How does a small protein grip a surface where exposed leucines lie among arginines? The leucines invite close hydrophobic packing, while the arginines need water or a polar partner. That is the problem posed by our target, the LigA subunit domain-containing protein of the bacterial extradiol ring-cleavage dioxygenase LigAB.

Here is the target: MSQYQLSRLLRDIARDAETARRCHTELPAVLENYNLDEAEKDAVKNWSIPALYDMGINPLLLLTSSMAMGTDIRAYSAALKEKRSS

And here is our starting design, an 88-residue minibinder with three helices: MSKKELAKKILKKILKQAKKFQKVEDKYLDLEDKGELSKKAQKKFDKIYKKFEKEFIKTLKLFEKIADEDEEVEELVEEAAKEALKQQ

Backbone model:
Amino acid sequence: MSQYQLSRLLRDIARDAETARRCHTELPAVLENYNLDEAEKDAVKNWSIPALYDMGINPLLLLTSSMAMGTDIRAYSAALKEKRSS
Amino acid sequence: MSKKELAKKILKKILKQAKKFQKVEDKYLDLEDKGELSKKAQKKFDKIYKKFEKEFIKTLKLFEKIADEDEEVEELVEEAAKEALKQQ
Repeated sequence: MSQYQLSRLLRDIARDAETARRCHTELPAVLENYNLDEAEKDAVKNWSIPALYDMGINPLLLLTSSMAMGTDIRAYSAALKEKRSS
Repeated sequence: MSKKELAKKILKKILKQAKKFQKVEDKYLDLEDKGELSKKAQKKFDKIYKKFEKEFIKTLKLFEKIADEDEEVEELVEEAAKEALKQQ
């Protein structure tokens, strides 16, 4: 259930530029709209691609949401490659 | 095929995979919003999601192989990322 809410947040970020902008300027207010546990909130706060992947986020959703947050696809690839090697 | 042409093909494939995945997500969400998402349908979507993940990882590995070797490929990657954001 918490994974569902995390995926919903990431979909909103990927599909709505205003949500992505608010994640940079008022993240706590955005997070209050979702039922997330503390580990999930920390992963979003730090935009930890390895942590988000470990929590079960589909890598395609993780890619599109990461790009909306301003992450370079090379940085995304490097972070995910490191996780796959472990 | 040149490394530049190959990189464009891989990036187009990645963007196509992402767009197709979004369409599958839309179907899932529509059923969920209507209260029509059965356990059987949820299991079917879970299998579809895993299939998309496997195909995407294969494509991403191809990208990783050529991206570290060619500066022009890196620039194309950044352009493709910007274009993907515009399609939202």

Every structure and every change in binding we discuss is computed, not measured. Each variant is built on the best design so far, the incumbent, and substitutions always refer to the binder.

## Variant 1: I14→W

The I14→W variant's predicted affinity sinks far below the incumbent's. The isoleucine, in helix 1, only grazes target L63, and with tryptophan no reliable bound arrangement emerges. The large indole may simply have no room here.

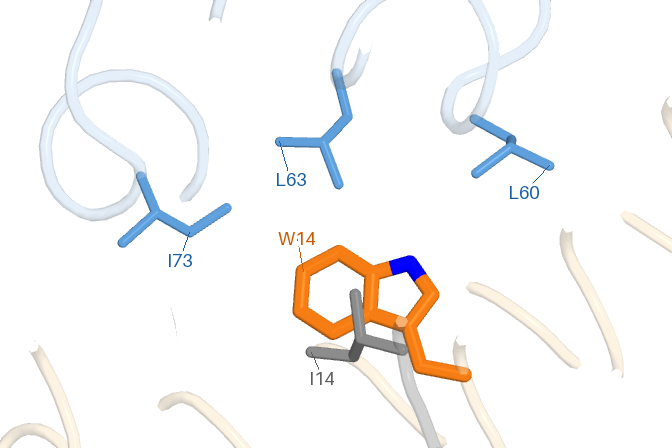
I14→W near target L60, L63 and I73, with the old side chain gray, the new one orange and target residues blue. In every panel, a dashed line is a polar contact in that particular model; the text counts only contacts that most of the models share.

## Variant 2: E74→L

We set E74→L against the incumbent, and its predicted binding is indistinguishable. The glutamate, in helix 3, both packs against target R74 and forms a salt bridge with it. Leucine keeps only the packing, which suggests that this charge pair is dispensable. The incumbent stays.

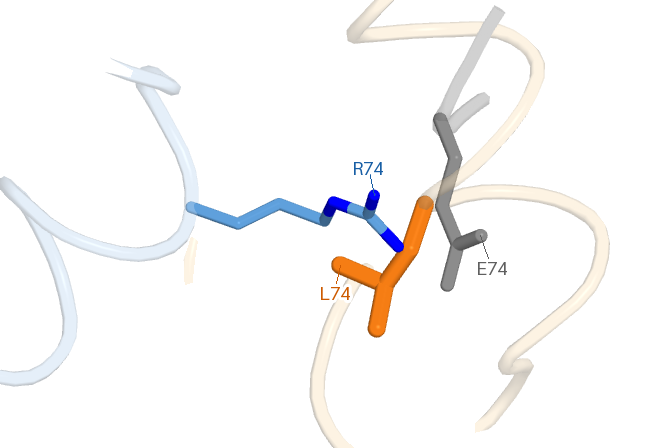
E74→L beside target R74.

## Variant 3: Q22→Y and L60→M

Following Q22→Y and L60→M, the complex shows impaired binding in the model. In helix 1, a backbone hydrogen bond with target R15 gives way to a tyrosine that lies against target R11, L61 and T64 and hydrogen-bonds to T64. In helix 2, methionine presses on target Y76 and S77, which leucine only brushed. Binder F52 loses target L60, but the contacts offer no clear explanation for the decline.

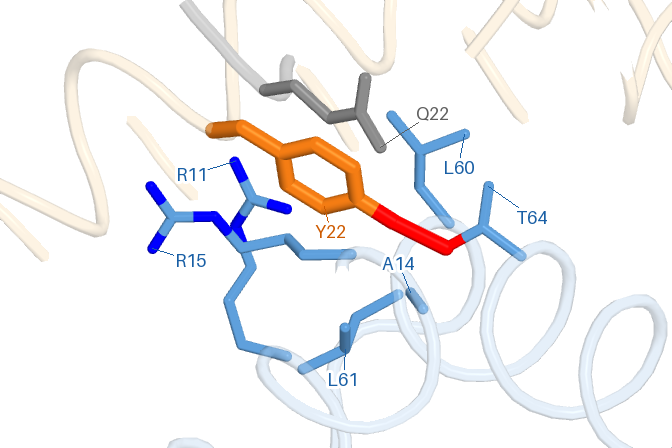
Q22→Y among target R11, R15, L61 and T64.

## Variant 4: E53→A

The E53→A variant's affinity is expected to fall below the incumbent's. Glutamate and alanine both rest on target P59 from helix 2. Elsewhere, binder K61 leaves target R84, and binder Y49 gains packing on target N58. These small shifts do not account for the loss.

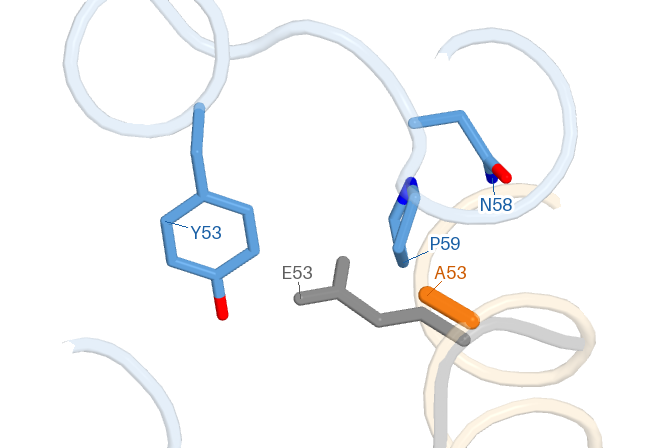
E53→A near target Y53, N58 and P59.

## Variant 5: F21→I, E25→H and D26→N

Set against the incumbent, F21→I with E25→H and D26→N has far inferior predicted binding. In helix 1, the phenylalanine covers target N58 and L60, E25 pairs with target R11 and R15, and D26 also pairs with R15. The variant finds no convincing pose. Removing an aromatic ring and two acids facing arginines is plausibly costly, though we cannot divide the blame.

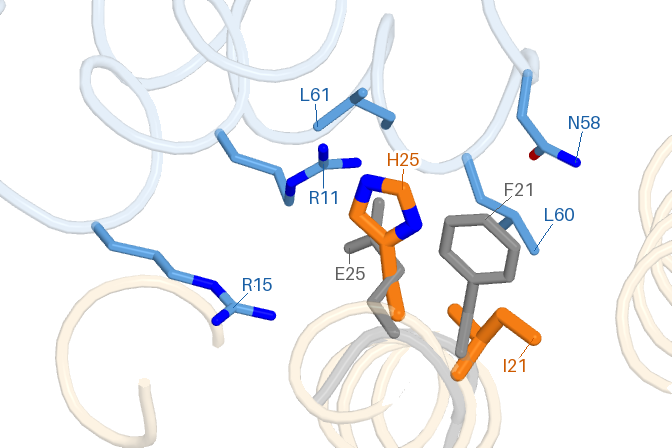
E25→H and F21→I near target R11, R15, N58 and L60, with the variant laid onto the earlier design's pose.

## Variant 6: L60→V

Following L60→V, modelled binding is severely impaired. This helix 2 leucine only skims target Y76, S77, L80 and R84, yet with valine the binder cannot be placed reliably. Valine is shorter and less at home in a helix, so the damage may lie in the binder's own structure.

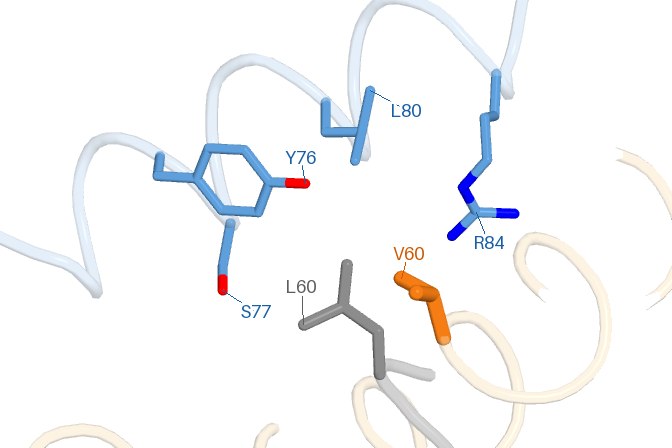
L60→V facing target Y76, S77, L80 and R84.

## Variant 7: E64→Y and A81→Y

With E64→Y and A81→Y, predicted affinity drops far below the incumbent's. The helix 2 glutamate hydrogen-bonds to target S77, packs on K81 and forms a salt bridge with R84, while the helix 3 alanine just reaches target M67. No dependable complex results. Lost charge pairing, crowding by the new rings, or both could be responsible.

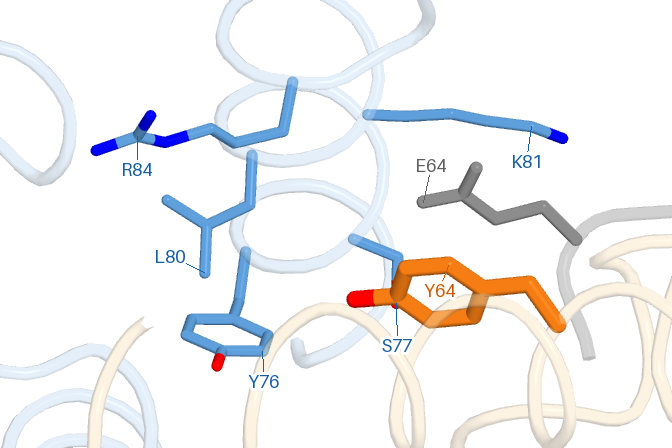
E64→Y near target S77, K81 and R84.

## Variant 8: E53→D and I57→S

When E53→D with I57→S meets the incumbent, its computed binding proves much inferior. The original helix 2 residues lean on target P59 and R84 respectively, and their replacements leave the pose unresolved. Both new side chains are shorter and poorer helix formers, which may weaken the packing and the helix together.

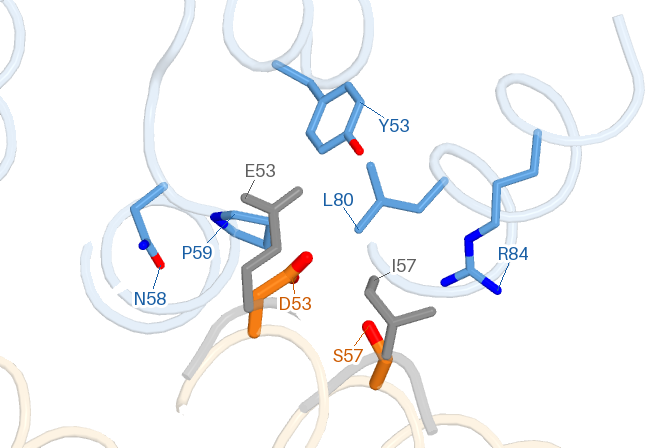
E53→D and I57→S near target P59, L80 and R84.

## Variant 9: F63→Y and E64→A

After F63→Y and E64→A, the complex is predicted to bind less well. In helix 2, tyrosine keeps phenylalanine's contact with target I73, but alanine gives up the hydrogen bond to target S77, the packing on K81 and the salt bridge to R84. That loss is the likelier cause, although the added hydroxyl is not tested separately.

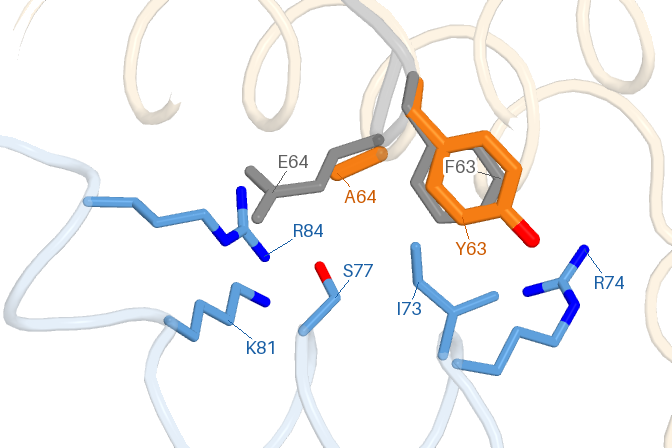
E64→A and F63→Y near target I73, S77, K81 and R84.

## Variant 10: A18→S and E74→I

The variant with A18→S and E74→I has a predicted affinity below the incumbent's. The helix 1 alanine barely reaches target L60 and T64, whereas serine puts a polar group against that leucine. Isoleucine keeps the packing on target R74 without the salt bridge. Since leucine was tolerated there, suspicion falls on the serine or on isoleucine's branched shape.

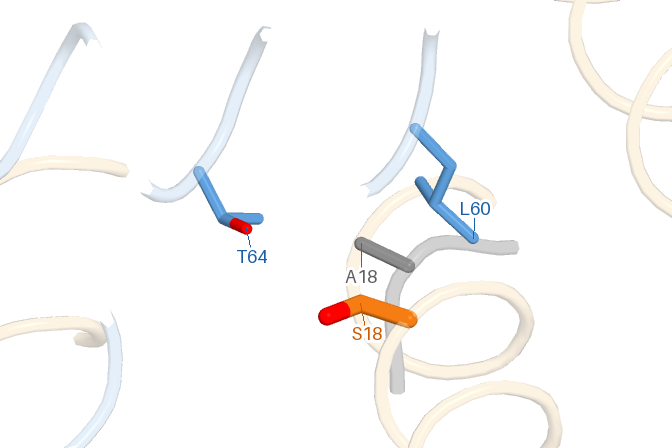
A18→S beside target L60 and T64.

## Variant 11: L85→F

We compare L85→F with the incumbent, and its predicted binding is superior. Near the end of helix 3, leucine touches target A68, while phenylalanine settles on target L63 and M67. The broad ring seems to cover this hydrophobic patch better. Farther off, binder D33 gains a hydrogen bond to target Y4 and a salt bridge to R8. This variant becomes the incumbent.

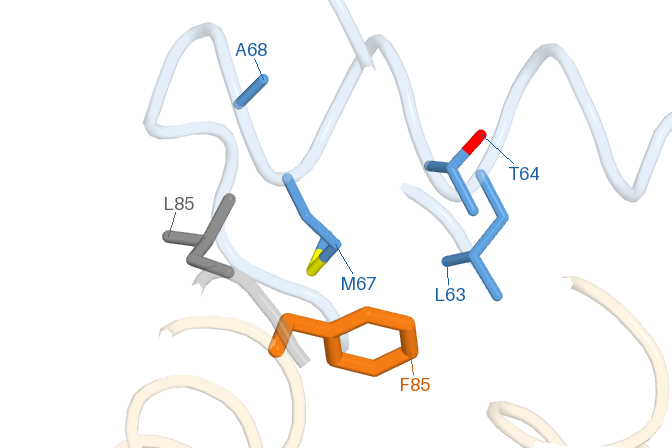
L85→F among target L63, T64, M67 and A68.

## Variant 12: F52→A and E78→V

Following F52→A and E78→V, the complex shows improved binding in the model. Alanine in helix 2 nearly abandons the phenylalanine's contact with target L60. In helix 3, the glutamate forms a salt bridge with target R74 and hydrogen-bonds to the backbone of I73 and R74, but it also sits near the acidic target D72. Valine simply packs on D72 and R74. Relief of repulsion may outweigh the lost bonds, though neither substitution is isolated. Both are carried forward.

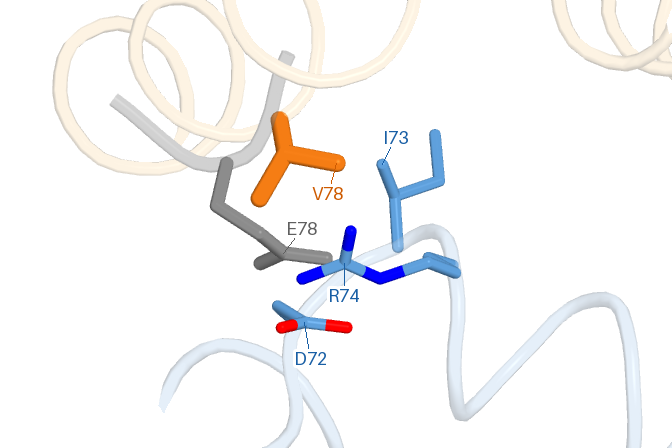
E78→V beside target D72, I73 and R74.

## Variant 13: Q22→W, F63→M and E75→Q

With Q22→W, F63→M and E75→Q, expected affinity sinks well below the incumbent's, a large loss. Tryptophan packs on target A14, R15 and T64, where glutamine makes only glancing contact. Methionine all but loses phenylalanine's hold on target I73, and position 75, in helix 3, hardly meets target R74 either way. The weakened hydrophobic contact may matter, as may the bulk at position 22.

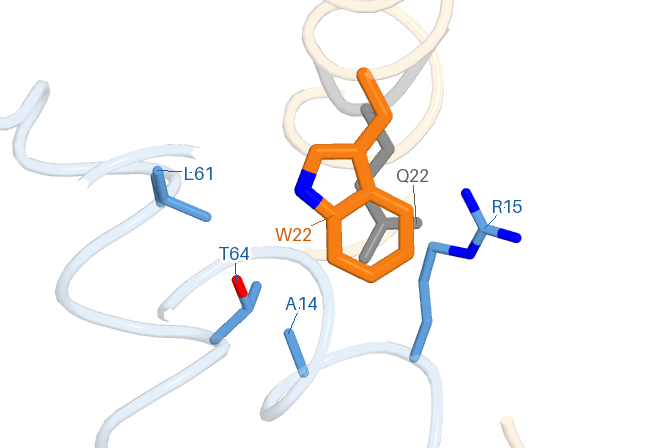
Q22→W near target A14, R15, L61 and T64.

## Variant 14: E32→D, Y49→D and E53→A

Set against the incumbent, E32→D with Y49→D and E53→A has superior computed binding. In helix 1, D32 keeps the packing on target Y4 and adds a hydrogen bond to S2. In helix 2, D49 retains a backbone hydrogen bond with target N58 and adds further hydrogen bonding and packing there. Binder A53 still rests on target P59 but loses a hydrogen bond to target Y53.

Recall that E53→A alone was unfavorable in the starting design. The short aspartates may more than compensate, or the alanine may suit its new surroundings. All three substitutions enter the incumbent.

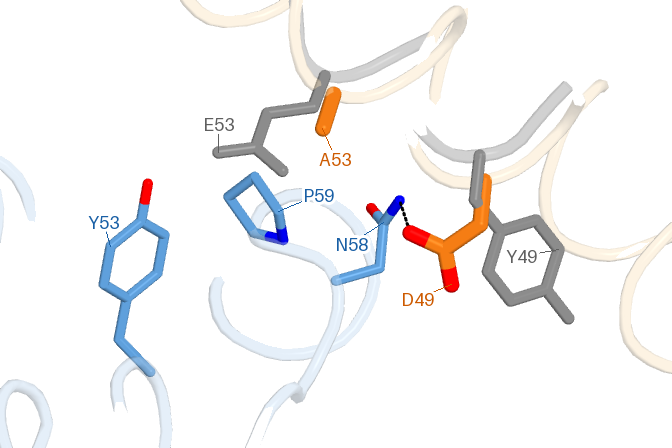
E53→A and Y49→D near target Y53, N58 and P59.

## Variant 15: L15→F and F63→W

Following L15→F and F63→W, predicted binding is greatly impaired. Position 15, in helix 1, has no lasting target contact either way, and tryptophan packs on target I73 as phenylalanine does. Elsewhere, binder L29 loses target Y4 and S7, and binder D30 loses its salt bridge to target R11. Perhaps the added bulk shifts the helices.

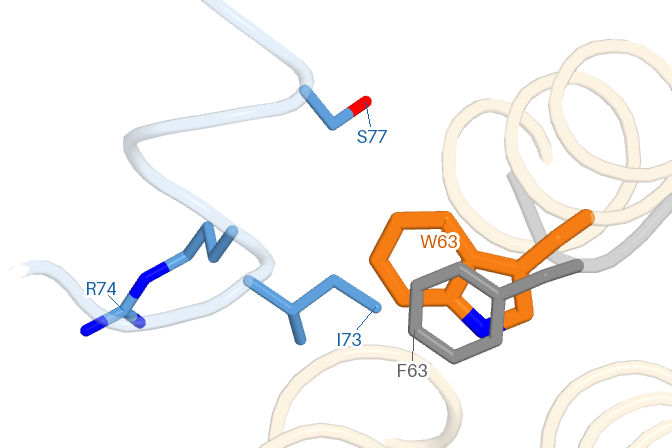
F63→W near target I73, R74 and S77.

## Variant 16: Q17→L and K19→R

With Q17→L and K19→R, both in helix 1, modelled affinity falls below the incumbent's. Leucine packs on target L60 just as glutamine does, and position 19 makes no consistent contact. Binder D26 and D30 lose their salt bridges to target R11, although binder E25 gains one. That exchange may be costly, but its cause is unclear. The incumbent stays.

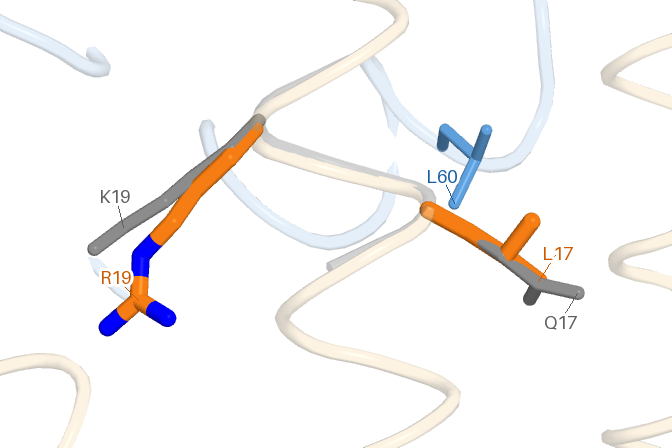
Q17→L and K19→R, with target L60.

## What this target wants

The best design is variant 14, which carries E32→D, Y49→D, F52→A, E53→A, E78→V and L85→F. It is predicted to bind far better than the start, with a confidently modelled interface.

Its sequence is: MSKKELAKKILKKILKQAKKFQKVEDKYLDLDDKGELSKKAQKKFDKIDKKAAKEFIKTLKLFEKIADEDEEVEELVVEAAKEAFKQQ

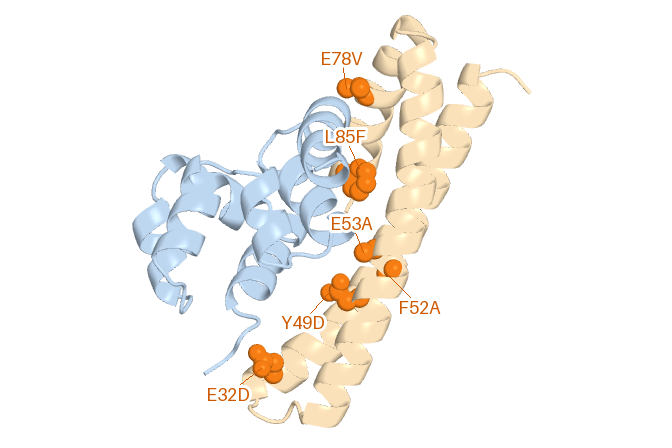
The whole final complex, with the target pale blue, the binder pale orange and side chains that differ from the start as orange spheres.

The predictions favor a hydrophobic center. Binder F21 and F56 cover target L60, F63 meets target I73, and F85 lies on target L63, T64 and M67. The ring at 85 is the only gain traced to a single substitution.

Around that center, they favor well-placed acids: binder D26, D30 and D33 for target R11, R15 and R8, and binder E64 for target S77 and R84. Short hydrogen-bonding side chains at binder 32 and 49 appear to suit target S2 and N58, while binder L29 and F45 pack on target Y4. Beside target D72, a neutral side chain at binder 78 seems preferable to an acid.

What should we avoid? The predictions disfavor tryptophan at binder 14 and valine at binder 60, even though both positions hardly touch the target. Variants with large aromatics at binder 22, or with replacements for binder F63 or E64, also fare worse, though always alongside other substitutions. Here the models favor side chains that fit both the target and the binder's own fold, and extra contact alone does not ensure a gain.